The target was the N-terminal region of initiation factor eIF-2B alpha subunit 1 from Sulfurihydrogenibium azorense, named after its Aquifex aeolicus counterpart.

Target sequence: MQIKTHLKIDNSLSGYPLSIEEGKTATVKLITDQRMVADEKGLIHGGFIFSAADYCAMITVNHPNVVLGSSEVKFLKPLKLGQNAIFQSQVLSQEGKKVMVKVVGYIEDTNGQFFEGMFKCYILDKHVLE

Starting minibinder sequence: GIVYQVAALKQGDIWQVFILPHRESEPNNYKVRKFLYPRSKVSPEKLKALIAEHIAAIAAEEAAQ

In silico complex, binder last:
């Protein structure tokens, strides 16, 4: 795995890359922990779920200057503390610097889909903070 | 109405911020916004102000539709 973007990401917060086929697909595992809990019943906050899906999309494109332009996502089922999530991406199209990536999330122990999203990614000429 | 979920993740020297607007009429569908800020220039207090600014802008866009 040769990752070229998000090099300082905290994998414990945004997931661990399991595999990358650059420009095609990637797999990311989110291991839930107490920092991600939204309530007393152990519900995992959607922001952490989205963060892992976004990371999956970013490393799929795998360019130093990739950014997320926009995303439409659905949370289909809750994720609970103690469960792990598997995110899997697929590039649907690329038109120059614009890359459309679909990401689907599964709860590891049930293989039940709980997340899906479309990620419109752009490869900028220079880093977004420059 | 619209409910805004926000997550701010400390990723090394960067604040990684996700804003997840949620319409009660479309409970599963979110148009998520992502923002990056250098932590060396944006304190947690300033970050909250910037997030509020983004939420206000998103709300204004929704009201104009």
């Amino acid at each position: 795995m040769q990752i070229k973007t998000h090099l300082k990401i905290d994998n414990s917060l945004s997931g661990y890359p399991l595999s990358i086929e650059e420009g095609k697909t990637a797999t990311v595992k989110l291991i839930t922990d107490q920092r991600m809990v939204a309530d007393e019943k152990g519900l995992i906050h959607g922001g952490f779920i989205f963060s892992a899906a976004d990371y999956c999309a970013m490393i799929t494109v795998n360019h130093p200057n990739v950014v997320l332009g926009s995303s439409e996502v659905k949370f289909l089922k809750p994720l609970k503390l103690g469960q792990n999530a598997i995110f899997q991406s697929q590039v649907l199209s690329q038109e120059g610097k614009k890359v459309m990536v679909k990401v689907v999330g599964y709860i590891e122990d049930t293989n039940g889909q709980f997340f899906e999203g479309m990620f419109k990614c752009y490869i900028l000429d220079k880093h977004v903070l420059e | 109405g619209i409910v805004y979920q926000v997550a701010a993740l400390k990723q090394g020297d960067i604040w990684q911020v996700f804003i997840l607007p949620h319409r009660e009429s479309e409970p599963n569908n979110y148009k998520v916004r992502k923002f990056l800020y250098p932590r060396s220039k944006v304190s947690p207090e300033k970050l909250k102000a910037l997030i509020a600014e983004h939420i206000a802008a998103i709300a204004a866009e929704e009201a104009a539709q």

All structures and binding effects described here were predicted by computation, and none was measured in a laboratory.

## Candidate 1

I14D and F18Y changed the binder's second strand, adding a charge and a hydroxyl group. The starting design, serving as the parent, could not be placed reliably on the target, so neither old residue had known contacts. The candidate came out behind in the prediction. Its placement was also uncertain, leaving no contacts to explain the result.

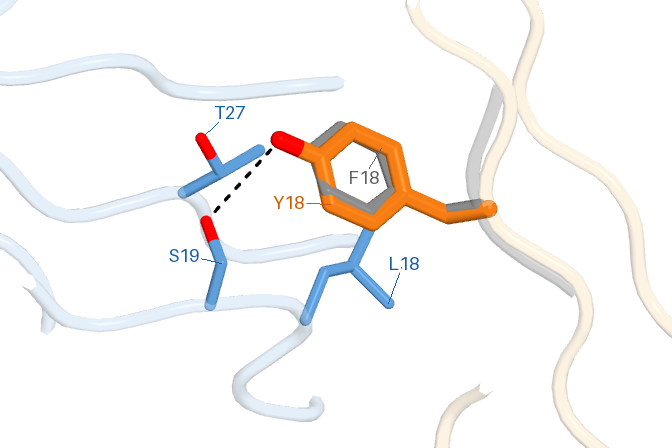
F18Y near target L18, S19 and T27, with the old binder overlaid on the new pose (old side chain gray, new one orange, target residues blue). Each close-up shows one of several predicted models, with close polar atoms joined by dashes; the text goes by what most predictions agree on, which may be fewer bonds.

## Candidate 2

Q11K put a positive charge on the binder's first strand, replacing a glutamine with no known partner. Predicted affinity fell. The binder still had no dependable position on the target, so the cause was unclear.

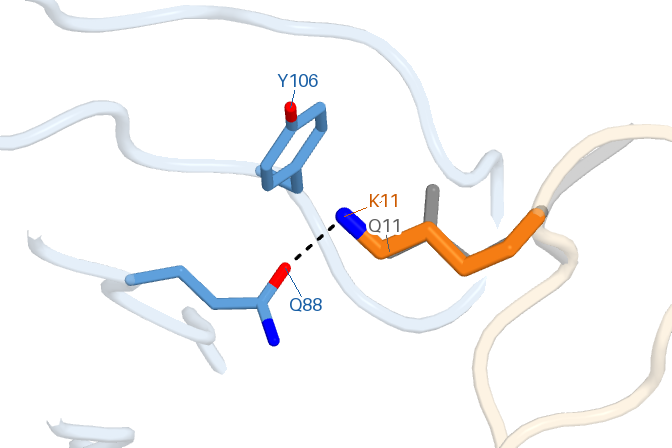
Q11K near target Q88 and Y106, with the old binder overlaid on the new pose.

## Candidate 3

Q5S shortened a polar side chain on the first strand, and F18M exchanged the second strand's phenyl ring for a flexible chain. Neither old residue had assignable contacts. Together the edits were predicted to diminish binding, and no trustworthy interface emerged to show why.

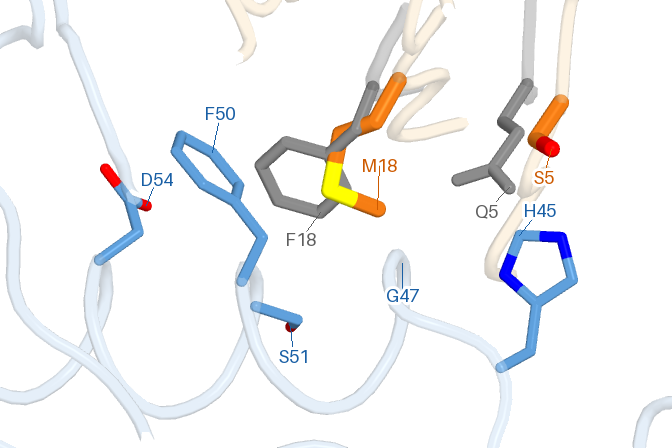
F18M and Q5S with target H45, G47, F50, S51 and D54.

## Candidate 4

L9W placed a bulky ring on the first strand, alongside F18Y on the second. What binder L9 and F18 touched was unknown. In the prediction this pair came out behind, again without a settled placement. The starting design remained the parent.

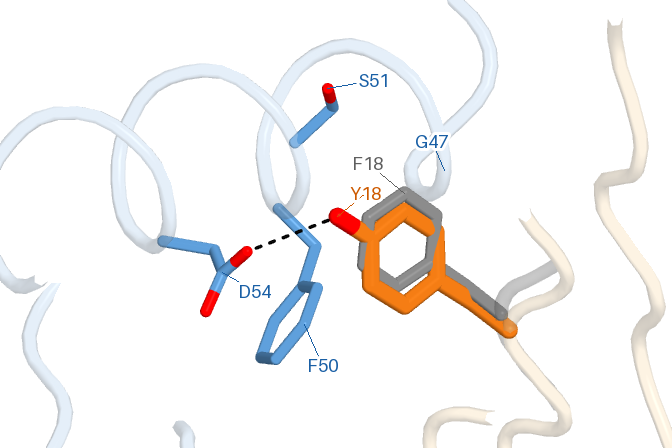
F18Y with target G47, F50, S51 and D54.

## Candidate 5

Y30V replaced a large aromatic residue in a binder loop with a small branched one, while L36F added a ring to the third strand. Neither old residue had known contacts.

Predicted affinity rose sharply, and the candidate became the parent. The binder now had a well-defined position. Its V30 formed a main-chain hydrogen bond with target V73 and rested against target F75, while its F36 only grazed target H6, V128 and L129. Valine favors an extended backbone, which may have helped the loop align with the target's strand, although this comparison did not separate the edits.

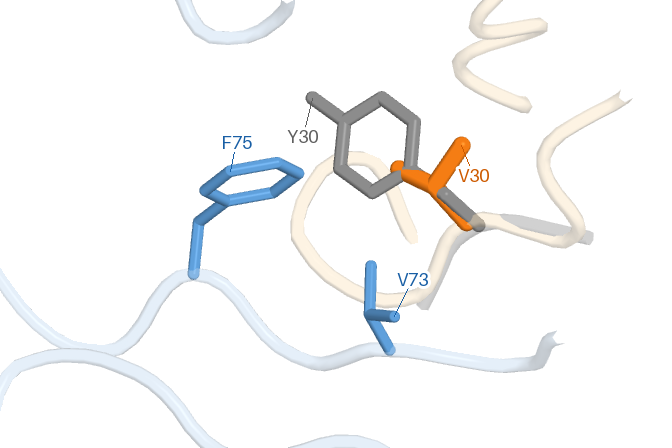
Y30V with target V73 and F75.

## Candidate 6

V32G removed a loop side chain, and H54R changed the binder's helix. Binder V32 had leaned on target F50 and shared a backbone hydrogen bond with target S71, whereas binder H54 had no consistent target contact.

The pair was predicted to boost binding, and both edits entered the parent. G32 still bonded to target S71 through its backbone, and R54 stayed out of the interface. Binder L20 gained contact with target F50 and lost contact with target G47. Removing the valine may have made room for the leucine, though the arginine could also have contributed.

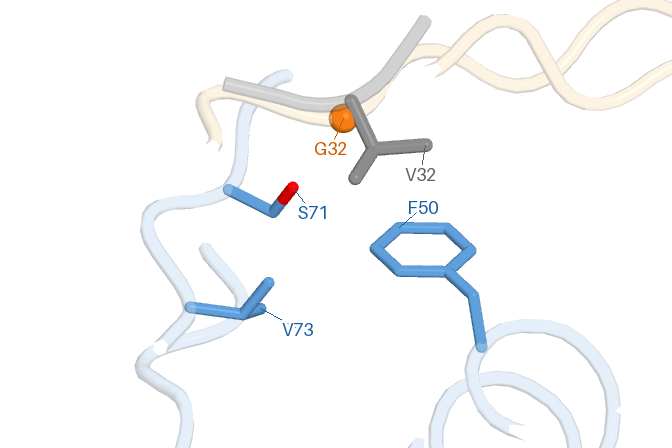
V32G with target F50, S71 and V73.

## Candidate 7

N28R introduced a long, charged side chain into the binder loop, where the asparagine had made a main-chain hydrogen bond with target F75.

The candidate came out far behind in the prediction. Yet R28 kept that bond, lay against target F75 and added a hydrogen bond to the backbone of target L76. Binder V30 also gained contact with target V73. Elsewhere, binder V6 lost its backbone hydrogen bond to target H45, which may have mattered, but the contacts did not readily explain so large a decline.

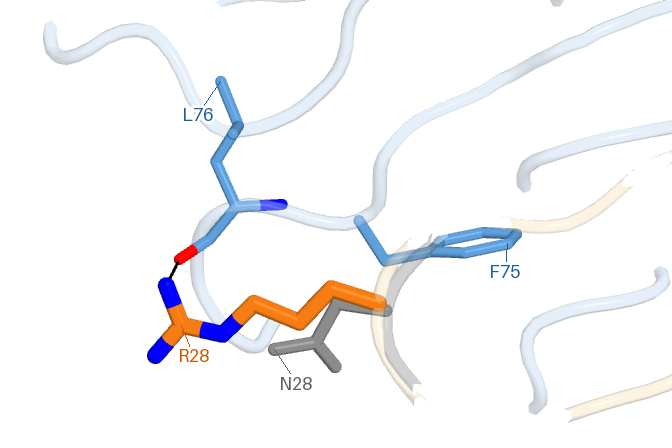
N28R with target F75 and L76.

## Candidate 8

N28I and K31N changed the same loop. Binder N28 had bonded to the backbone of target F75, and binder K31 had lain against target E72.

Predicted affinity fell steeply, and the binder could no longer be placed with confidence. Isoleucine may have disfavored a loop shape that asparagine allowed, or losing the lysine may have removed a useful charge beside the target's glutamate.

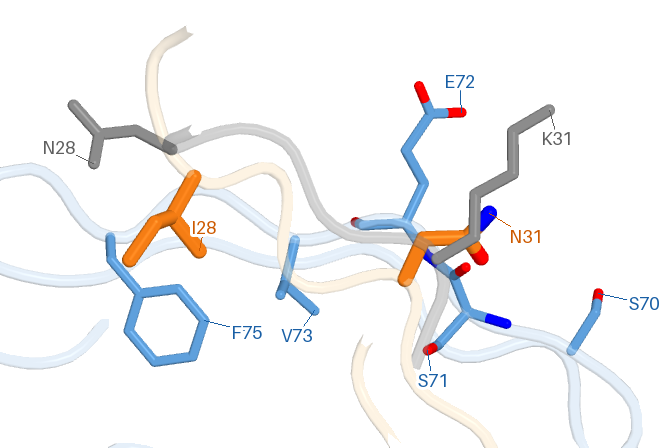
N28I and K31N overlaid on the parent's pose, with target S70, S71, E72, V73 and F75.

## Candidate 9

R33N replaced a third-strand arginine that had no lasting contact with the target. The edit was predicted to diminish binding greatly. N33 also lacked a target partner, but the binder docked differently. Any role for the arginine was probably indirect, perhaps in supporting the binder's own shape.

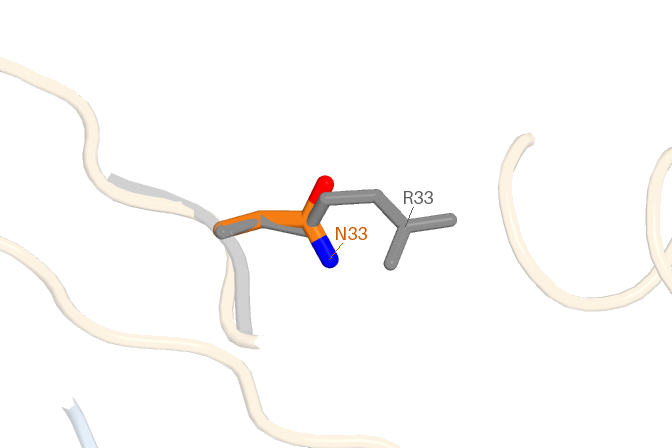
R33N with the old binder overlaid on the new pose and no target residue near enough to draw.

## Candidate 10

L9E and V30N made two hydrophobic positions polar. Binder L9 had sat against target F48, while binder V30 had touched target F75 and bonded to the backbone of target V73.

The prediction put this candidate well behind the parent, with no reliable docking arrangement. Polar groups are costly to bury against phenylalanine rings, so either edit could have been responsible.

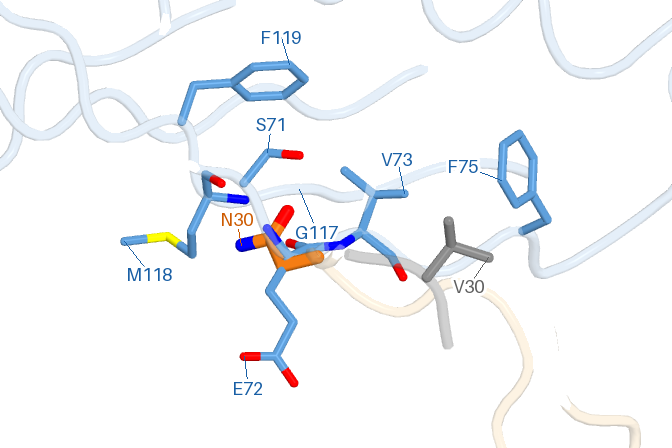
V30N overlaid on the parent's pose, with target residues including V73, F75 and F119.

## Candidate 11

L20K added a charge to the second strand, and K31V removed one from the loop. Binder L20 had nestled among target G46, F50 and F75, and binder K31 had contacted target E72.

There was a large fall in predicted affinity, and the placement became uncertain. A lysine probably suited the aromatic patch poorly. As in candidate 8, however, the charge beside target E72 was also gone.

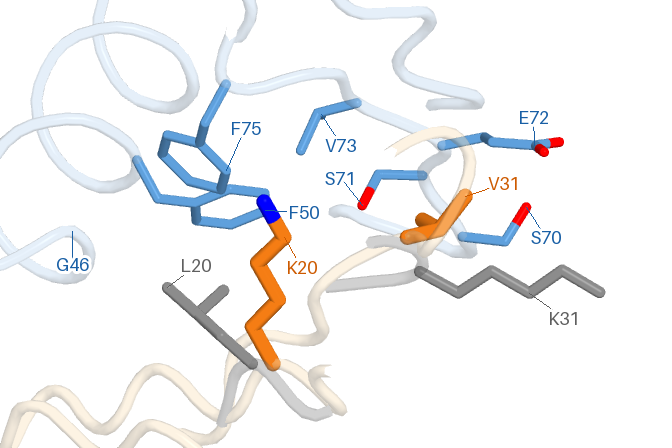
L20K and K31V overlaid on the parent's pose, with target residues including G46, F50, E72 and F75.

## Candidate 12

D13Y and I14M altered a binder turn and the start of the second strand. Binder D13 had formed a salt bridge with target K8, and binder I14 had brushed target L129.

This candidate came out behind in the prediction. The binder took another position, in which neither new residue held a target contact. Losing the charge pair was a plausible cause, though it was not tested alone.

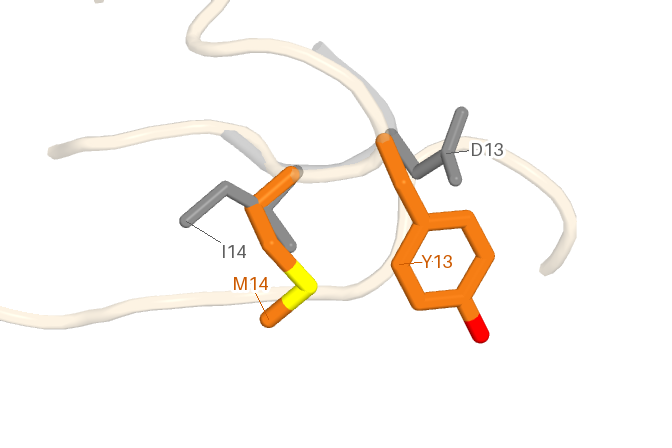
D13Y and I14M with the old binder overlaid on the new pose and no target residue near enough to draw.

## Candidate 13

V6P and L9F both changed the first strand. The backbone of binder V6 had hydrogen-bonded to target H45, and binder L9 had touched target F48.

The edits were predicted to diminish binding severely. The binder relocated, with F9 against target L18 and P6 just reaching target Q88. Proline lacks a backbone NH and tends to disrupt strands, while phenylalanine may have been too bulky for the leucine's place.

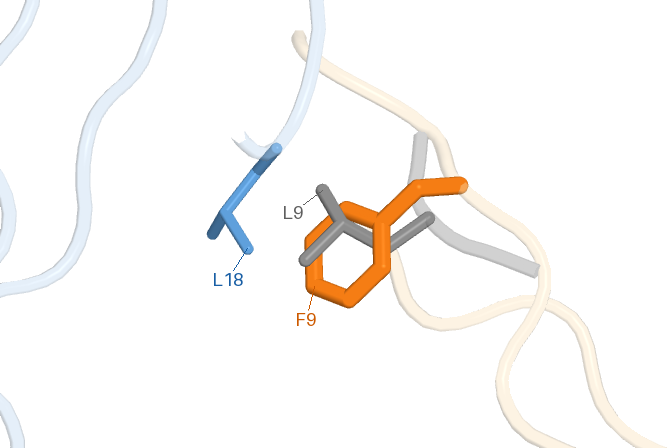
L9F near target L18, with the old binder overlaid on the new pose.

## Candidate 14

Q5A and Q11E replaced two first-strand glutamines. Binder Q5 had rested on target H45. Binder Q11 had touched target I9 and hydrogen-bonded to target S14 and the backbone of target D10.

Predicted affinity fell a long way. In a changed arrangement, A5 met target Y16 and E11 had no stable partner. Glutamate lacks glutamine's hydrogen-bond donor and might have been repelled by target D10, while alanine offered less surface to target H45.

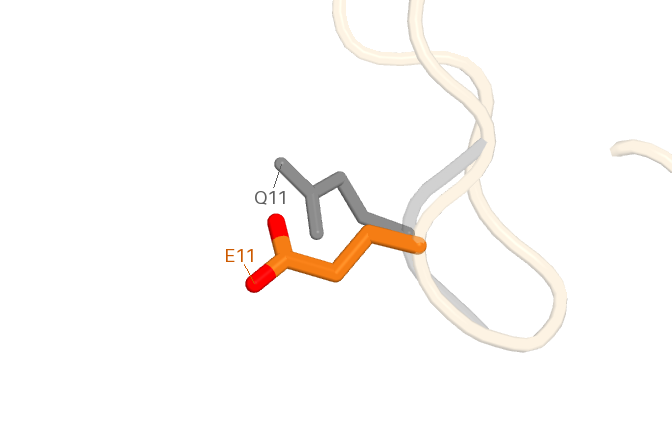
Q5A and Q11E with the old binder overlaid on the new pose and no target residue near enough to draw.

## Candidate 15

R33E reversed the charge of the third-strand arginine, which had no regular target partner. The candidate came out far behind in the prediction. E33 made no persistent contact either, so the interface offered no explanation. Both replacements tried here removed a long, positive side chain, suggesting that it mattered to the binder's fold or overall charge.

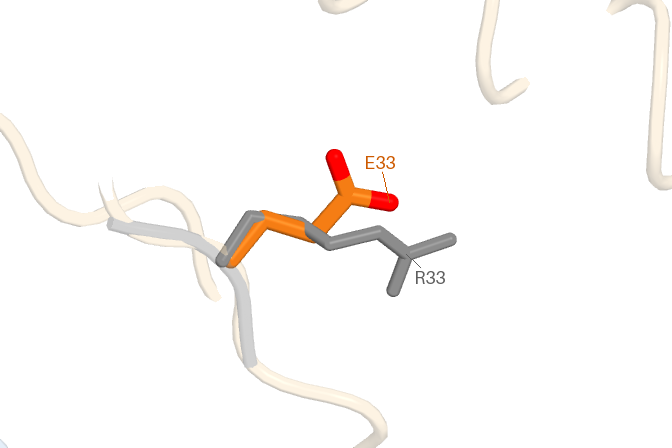
R33E, with no target residue near enough to draw.

## Candidate 16

K10M removed a first-strand charge, and F18W enlarged the second strand's ring. Binder K10 had only skimmed target L13, whereas binder F18 had lain across F50, S51 and D54 of a target helix.

A steep fall in predicted affinity followed, along with the loss of any definite placement. Tryptophan may have crowded the helix, although an effect of K10M could not be excluded.

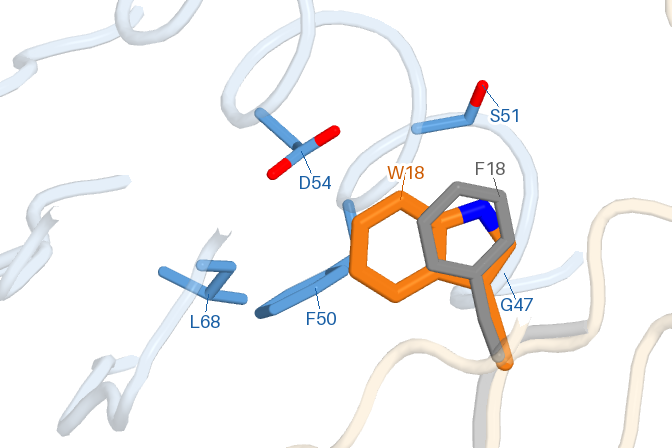
F18W overlaid on the parent's pose, with target G47, F50, S51, D54 and L68.

## Candidate 17

F36L restored the original leucine on the third strand. In the parent, the phenylalanine had been resting against target H6.

The edit was predicted to boost binding and was kept. L36 made only glancing contact with target V128 and L129, so the gain had no obvious source in its own contacts. The ring was evidently dispensable in this parent, suggesting that Y30V had been the more useful edit in candidate 5.

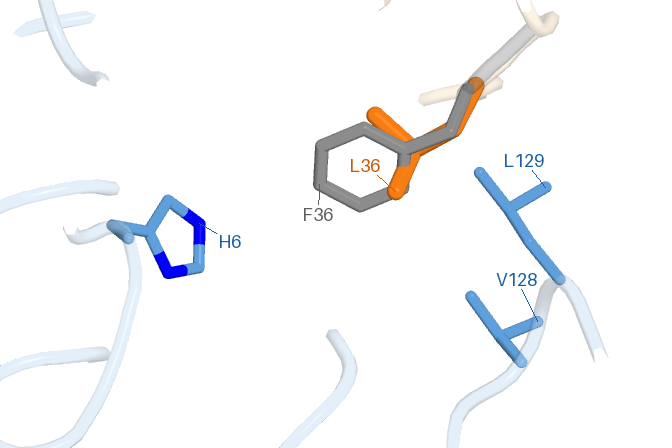
F36L with target H6, V128 and L129.

## The resulting design

Candidate 17 was the best overall. It differed from the start by Y30V, V32G and H54R, came out far ahead of it in the prediction, and had a confidently modelled interface.

Final sequence: GIVYQVAALKQGDIWQVFILPHRESEPNNVKGRKFLYPRSKVSPEKLKALIAERIAAIAAEEAAQ

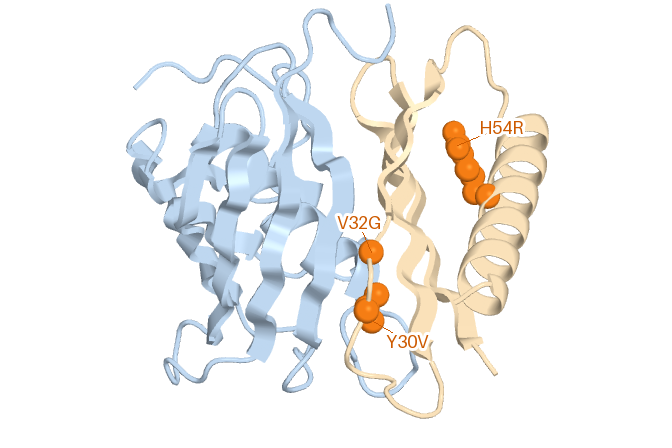
The whole final complex, with the target pale blue, the binder pale orange and side chains that differ from the start as orange spheres.

## What the target wants

The predictions favored a binder loop running along the target's strand, with backbone hydrogen bonds from binder N28, V30 and G32 to target F75, V73 and S71. The preferred side chains were asparagine at 28, a compact hydrophobe at 30 and, less certainly, glycine at 32. Beside this loop, binder L9, F18 and L20 supplied leucine- and phenylalanine-sized hydrophobic surfaces for target F48, F50 and F75.

Polar contacts completed the modelled interface. Binder Q5 and the V6 backbone met target H45, and binder Q11 offered a neutral amide to target D10 and S14. Binder D13 paired its negative charge with target K8, while binder K31 lay beside target E72. Binder K34, never edited, formed a salt bridge with target D54 and a hydrogen bond with target H6.

Single edits argued for keeping binder R33, avoiding arginine at binder position 28 and choosing leucine over phenylalanine at 36. Paired edits suggested, more tentatively, avoiding polar or charged residues against the target's phenylalanines, larger rings at binder positions 9 and 18, proline at 6, and the loss of binder Q11, D13 or K31.